# Shaping a minibinder against ribosomal protein S18-alanine N-acetyltransferase

How can a small helical protein cover aromatic and aliphatic side chains while also satisfying the charged groups among them? That is the problem posed by this site on ribosomal protein S18-alanine N-acetyltransferase from Chloroflexota. Every structure and binding outcome below is computed, and none comes from an experiment.

Target sequence: MELADVPQVAAIDRQSFPLPWLASSYRHELTENENAHFLVAHLGPVSRRPGQWWQDWFRPQPVRTIVGYGGYWYIMDEAHISTIAVHPDYRGQGIGERLLVAMLEHARSLGATLATLEVRVGNVVAQNLYRKYGFEEVGRRNGYYRDNGEDALLMTVAPLAKVWESMATQGADNRR

Starting binder, 70 residues: MSAFVAFVERRAGRVLSPEEAAELVEIDRSHPELARLLRRMLPVARSREESDEAIRLIRQVARVFPQGRV

The two are predicted to dock like this:
Amino acid sequence: MELADVPQVAAIDRQSFPLPWLASSYRHELTENENAHFLVAHLGPVSRRPGQWWQDWFRPQPVRTIVGYGGYWYIMDEAHISTIAVHPDYRGQGIGERLLVAMLEHARSLGATLATLEVRVGNVVAQNLYRKYGFEEVGRRNGYYRDNGEDALLMTVAPLAKVWESMATQGADNRR
Amino acid sequence: MSAFVAFVERRAGRVLSPEEAAELVEIDRSHPELARLLRRMLPVARSREESDEAIRLIRQVARVFPQGRV
């Protein structure tokens, strides 16, 4: 994630969460917190518009289109996934799953030995996605979410290598 | 004084301000994973500067990322 991406990220945030983070908060974390890691999913290279090639000479190059983002913080040996969001028009295309895997790969490259997150108890779809990648429930927090008082599940994958072992064997670790 | 605040003061080698102490009590209650992480960080801090940085980082993360959004 670059500073230029923040306006589109903040727009997706406002459409995705009942208590949105400010654009200034994202800018602060990108510039002031070396433990915070953010990434974006964007559309591929902008294709040349058919029949309009001359217009590109007289117009600024378009900003890349952000279709999702994720963030984690990495302290000691732990990656804590803080946010994943996909633009409403691009949901259901596996973008959230790709963002998750990319964050776990990046955290592994930094030396993370585990990853953890909080997820709403009612978000069974996300919970199943995390179980697919070797996350297991390790706790529950009553009234964790400030918007409605919903409980959170705490889910952890440890050791982090289980992410790729689970992928290689497809459901080999069905045990909780 | 909470047991968590007493632990932090002992490991940091200083008395926390009333504001710092109140925030850490709230973090222990509402962000137990951040509190757990701070309990891991302080014993391995090599200086007061590292201890103070760990406390600042946990307080900052709690303010910016008050809860996971997945």

At the outset, binder helix 3 lies against target W73 to E78 and R141, helix 4 reaches target W21, E29 and W73, and the tail, a loop ending in R69 and V70, meets the strand around target S82. Each step makes substitutions in the current lead, initially the starting binder, and is judged against it.

## The tail and the helices before it

What happens with H31D in a loop, S51Q in helix 4 and G68S in the tail? Predicted affinity falls sharply, and no reliable pose emerges. Binder H31 and S51 have no steady contacts to lose, while the G68 backbone hydrogen-bonds to target Y144. Serine may restrict a backbone shape that glycine allows, but the substitutions are not tested separately.

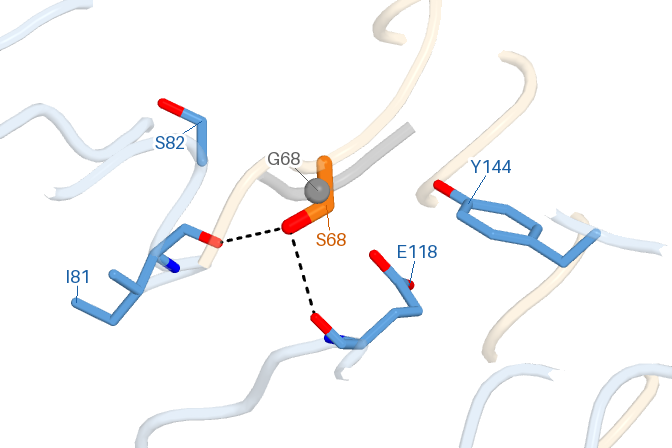
G68S near target I81, S82, E118 and Y144, with the old side chain gray, the new one orange and target residues blue. These views use one predicted model apiece and draw its polar contacts as dashes; the text goes by what most predictions agree on, which may be fewer bonds.

Does Q60Y, in helix 4, make a difference? Predicted affinity is about the same, and the lead stays. The glutamine only grazes target H28, E29 and N33, whereas the tyrosine packs against H28 and E29 and hydrogen-bonds to both. Extra contacts need not bring a gain.

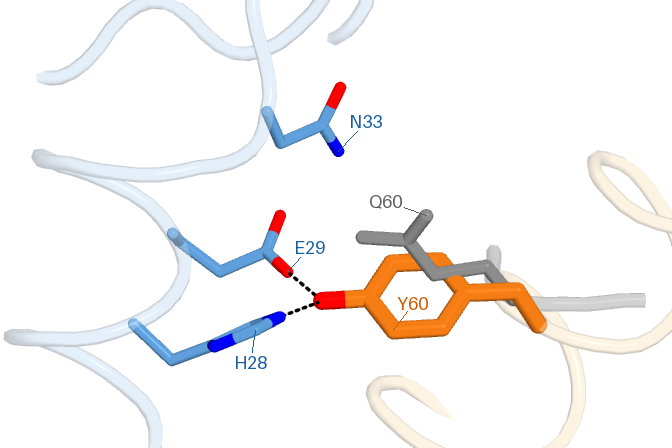
Q60Y beside target H28, E29 and N33.

How does the binder take R36N in helix 3, P66F in helix 4 and G68T? It is predicted to bind far more weakly, with no dependable placement. Binder R36 had formed a salt bridge with target E78, P66 had brushed target W21, and G68 had bonded to target Y144. Lost charge, added bulk or a stiffer tail could each contribute.

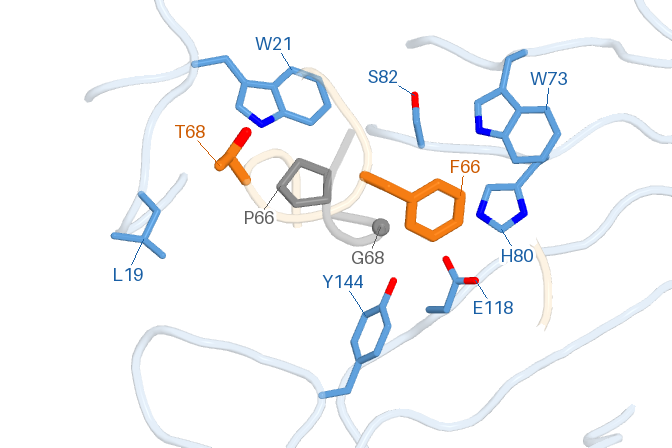
G68T and P66F, with the variant overlaid on the earlier pose, near target W21, W73 and Y144.

What follows from E26R in helix 2, L37Q in helix 3 and R69Q in the tail? Predicted affinity drops steeply, and the pose is uncertain. Binder E26 barely reaches target R146, but L37 packs against target W73, I75 and M76. Binder R69 pairs with target D13, rests on F17 and W21, and hydrogen-bonds to Y26 and S82. Glutamine offers neither leucine's nonpolar surface nor arginine's charge, so either loss may matter.

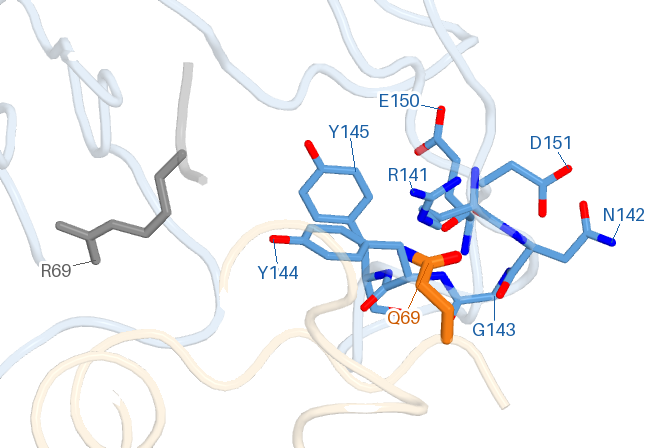
R69Q, with the variant overlaid on the earlier pose, shown with target R141, Y144, Y145 and D151.

And L34S and R40I in helix 3, together with P66V? Again the binder is predicted to bind much more weakly, without a trustworthy pose. In the lead, L34 covers target W73, and R40 lies on target M76 while forming salt bridges with D77 and E78. Serine offers little cover and isoleucine no charge, though the blame cannot be divided.

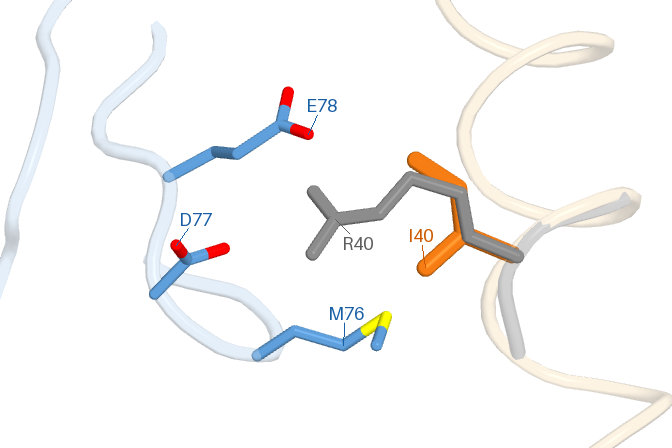
R40I, with the variant overlaid on the earlier pose, beside target M76, D77 and E78.

What about R40Y with G68N and V70I in the tail? Predicted affinity falls a long way, and the binder cannot be placed with confidence. Tyrosine lacks the charge that pairs with target D77 and E78, and asparagine replaces the flexible glycine. Binder V70 nestles among target I81, T83, I84, L117 and Y130, where even a slightly larger side chain might crowd.

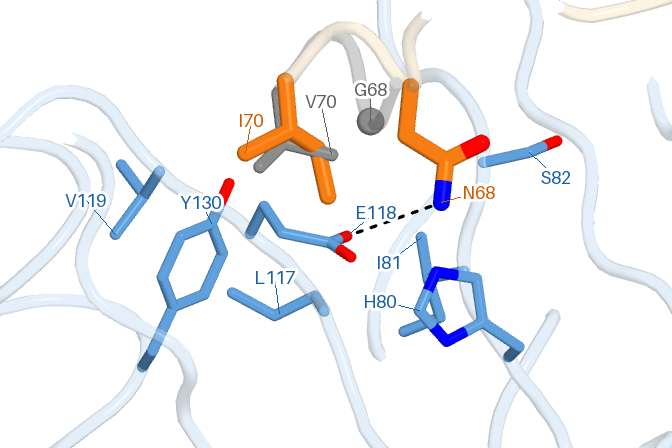
V70I and G68N among target I81, S82, L117 and Y130.

## Around target W73 and H80

What does V61G do in helix 4? Predicted affinity hardly moves, and the lead is kept. Valine packs against target W73, which glycine scarcely reaches, while binder L37 picks up target H80. The valine's contact appears dispensable here.

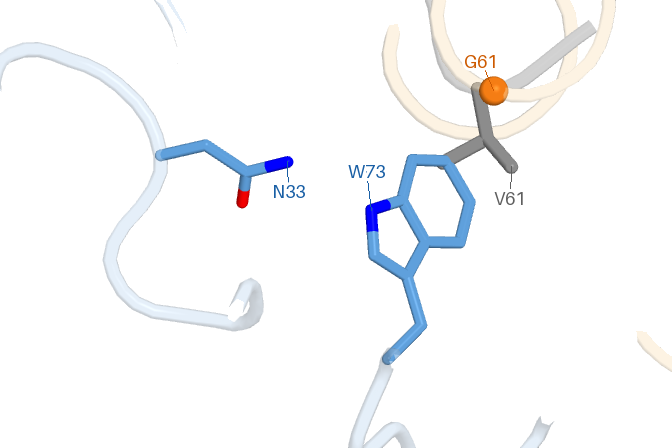
V61G near target N33 and W73.

How does F65K, also in helix 4, fare? Predicted affinity rises, and this becomes the current lead. Phenylalanine had packed against target W21, E29, F38, W73 and S82; lysine lies along W73, I75 and H80 instead. Binder R69 gains a hydrogen bond to target Y69, while binder L34, L57 and R40 lose some packing. A slender, flexible chain may suit this surface, although the contacts alone do not explain the gain.

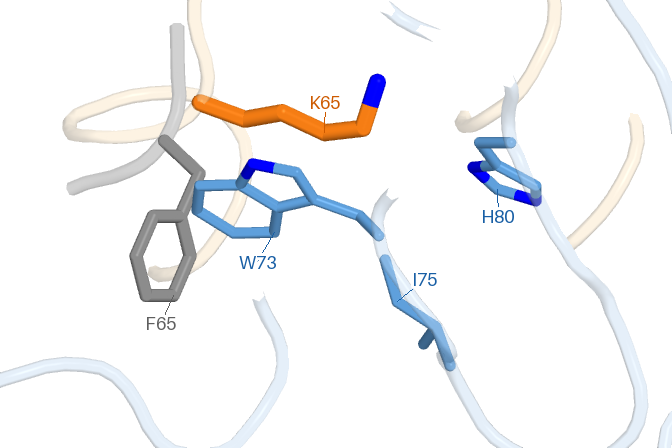
F65K, with the old binder overlaid on the new pose, near target W73, I75 and H80.

What comes of R36A and M41K in helix 3 with Q67L in helix 4? Predicted affinity is essentially level, so none is kept. Alanine gives up the salt bridge to target E78. Lysine still packs on target M76, adding a hydrogen bond to its backbone and contact with E78, and leucine rests on target Y144 as glutamine did. Losses and gains may offset each other.

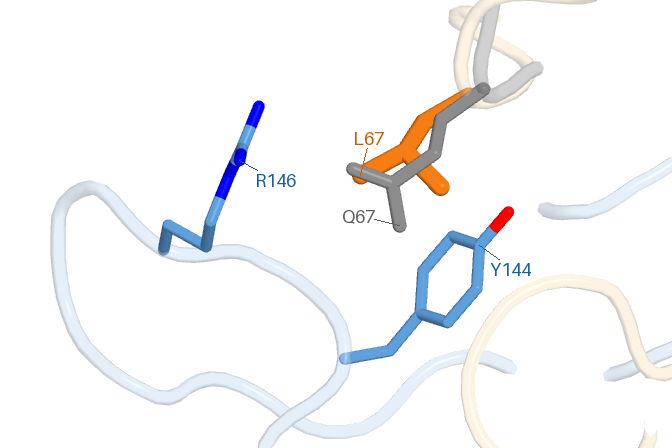
Q67L beside target Y144 and R146.

Where do E33H and L34W in helix 3, combined with R69Y, take the design? It is predicted to bind more weakly. The pose shifts, with histidine hydrogen-bonding to target E118, where glutamate had faced a like charge, and tryptophan covering target W73, I75 and H80. Tyrosine, however, abandons arginine's network around target D13 for I84, G96, A126 and L129. That loss may outweigh the new contacts.

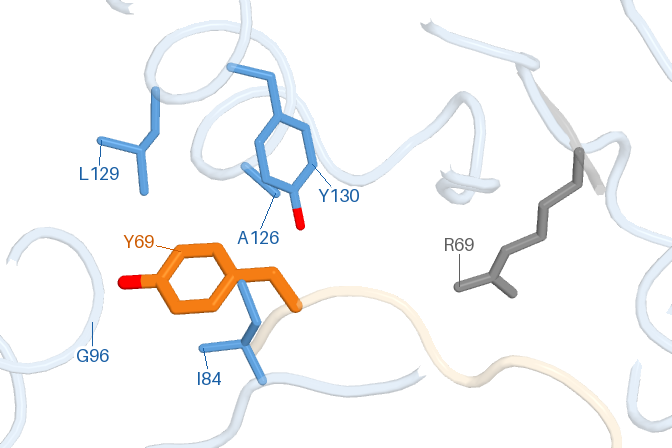
R69Y, with the old binder overlaid on the new pose, near target I84, G96, A126 and L129.

What if L34T joins V64G and K65I in helix 4? Predicted affinity falls heavily, leaving no credible pose. Binder L34 and V64 touch the target only lightly, but K65 lies along target W73, I75 and H80. Branched isoleucine may fit there poorly, and glycine may loosen the helix.

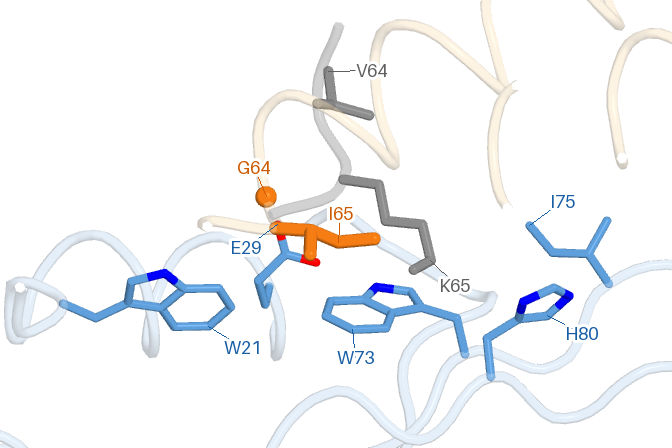
K65I and V64G near target W21, W73, I75 and H80.

## The faces around target W21 and R141

What is the effect of R46S in a loop with Q60Y and P66A in helix 4? The binder is predicted to bind far more tightly, and all three substitutions enter the current lead. The pose shifts. Binder Y60 packs against target W21, E29 and W73 and hydrogen-bonds to E29, where glutamine had no steady contact. Proline had rested on target W21 and W73; A66 instead packs on target Y144 and bonds to it through the backbone. Binder S30 and H31 engage target R141 and Y144, while binder D28 lets go of R141. Position 46 has no steady contact either way.

Removing proline may let helix 4 settle differently, but no single substitution can take the credit. Q60Y alone made little difference earlier, so any value it has probably depends on context.

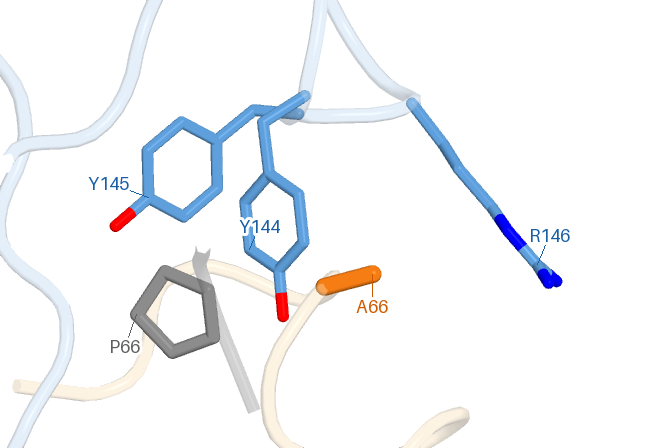
P66A, with the old binder overlaid on the new pose, beside target Y144, Y145 and R146.

Does E33L matter in helix 3? Predicted affinity is practically unchanged, and glutamate stays. It forms a salt bridge with target R141 and packs on L154, whereas leucine just skims target T116, V138 and T156. New contacts elsewhere, including a salt bridge from binder R36 to target E78, may compensate.

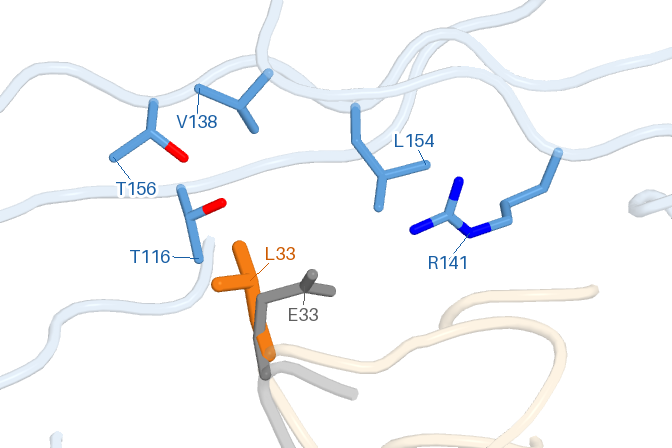
E33L near target T116, V138, R141, L154 and T156.

## The patch from target I75 to E78

What does L37F bring? A large fall in predicted affinity. Phenylalanine packs against target I75 and M76 just as leucine does, but binder R40, a turn away, loses its hold on target M76, D77 and E78. The bulkier ring seems to disturb its neighbor, so a substitution can keep its own contacts and still be costly.

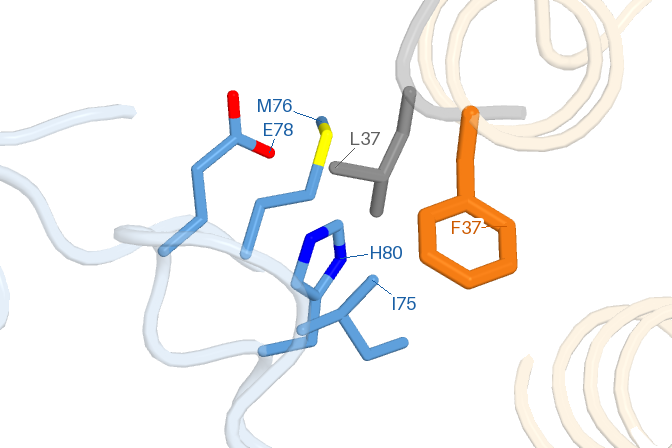
L37F beside target I75, M76, E78 and H80.

How do F7Y in helix 1, R40K and G68S work out together? The design is predicted to bind more weakly. Position 7 makes no steady contact before or after. Lysine retains the salt bridges to target D77 and E78 but loses the packing on M76. Serine hydrogen-bonds to target R120 and packs on Y145, both of which glycine only grazes. The cost could lie in lost packing or a constrained tail.

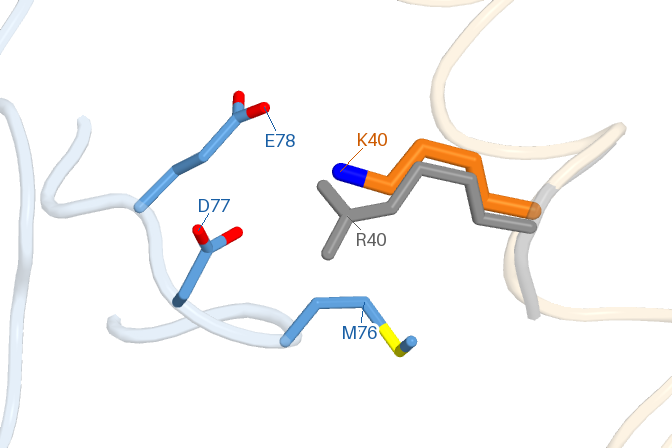
R40K beside target M76, D77 and E78.

## The tail and the end of helix 4

What happens with G68W alone? Predicted affinity falls sharply. Where glycine lightly touches target F17, R120 and Y145, tryptophan packs against W21, W73, H80, I81 and S82. Binder H31 meanwhile loses target Y144, and binder L57 loses target N35. Accommodating the ring appears to rearrange the interface at a net cost.

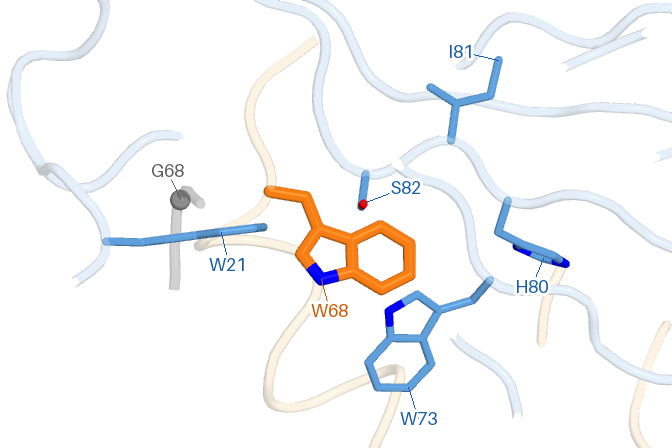
G68W, with the old binder overlaid on the new pose, among target W21, W73, H80, I81 and S82.

And E33G with L57M in helix 4 and R69P? The binder is predicted to bind much more weakly, and its position is unresolved. Binder E33 had paired with target R141, and L57 had packed on target N35 and I75. Proline can neither replace arginine's salt bridge to target D13 nor donate a backbone hydrogen bond to the strand at target T83 and I84. It is a plausible cause, though not an isolated one.

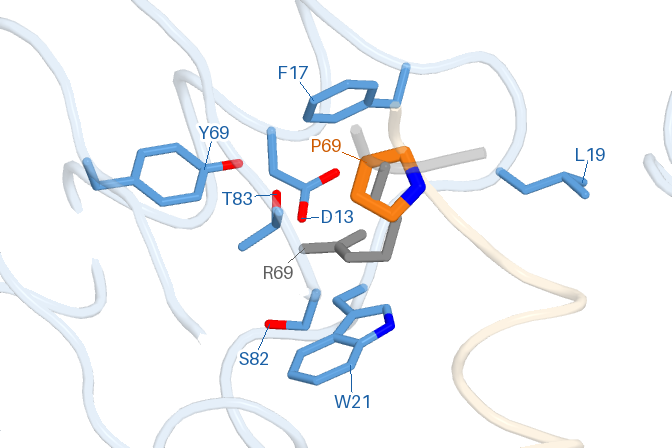
R69P near target D13, F17, W21, S82 and T83.

What does reversing a charge with K65D do? Predicted affinity falls, and lysine stays. In the current lead, K65 hydrogen-bonds to target H80, packs against H80 and E118, and forms a salt bridge with E118. Aspartate keeps the hydrogen bond and packing but sets a negative charge beside that glutamate, so repulsion likely explains the loss.

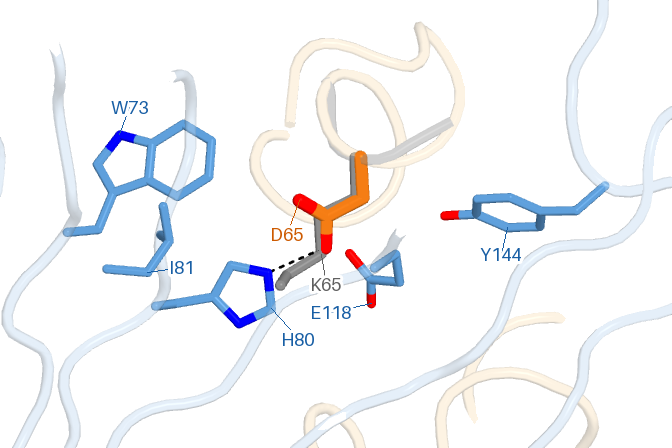
K65D near target W73, H80 and E118.

## What this target wants from a binder

The best design carries R46S, Q60Y, F65K and P66A. It is predicted to bind far more tightly than the starting binder, with a confidently modelled interface.

Its sequence: MSAFVAFVERRAGRVLSPEEAAELVEIDRSHPELARLLRRMLPVASSREESDEAIRLIRYVARVKAQGRV

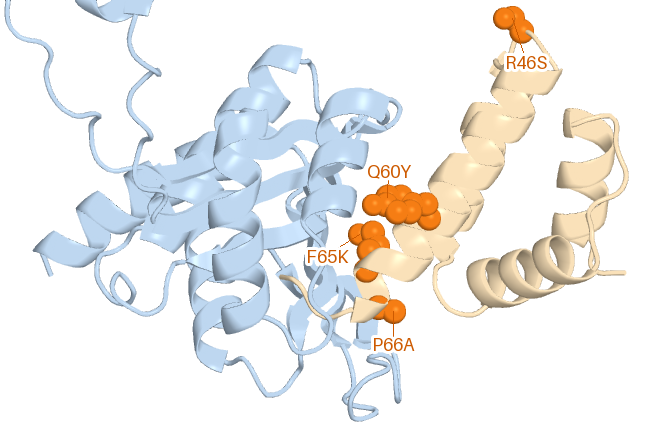
The whole final complex, with the target pale blue, the binder pale orange and side chains that differ from the start as orange spheres.

The predictions favor positive binder side chains facing the target's acids: K65 at E118, R40 at D77 and E78, and R69 at D13. Single substitutions support the lysine directly, while the arginines were replaced only in combinations, all of which lowered predicted affinity.

For packing, they favor leucine at binder position 37 against target I75 and M76, with V70 retained near target L117 and Y130. Binder Y60, across target W21, E29 and W73, and A66, at target Y144, are favored as part of a set. Positions 33 and 61 each tolerate the single substitution tried.

Glycine is the favored choice at binder position 68, since every variant lacking it fares worse, though only tryptophan is tested alone. The predictions argue against bulky rings at positions 37 and 68, an acid at 65, and any added contact that displaces a neighbor's salt bridges.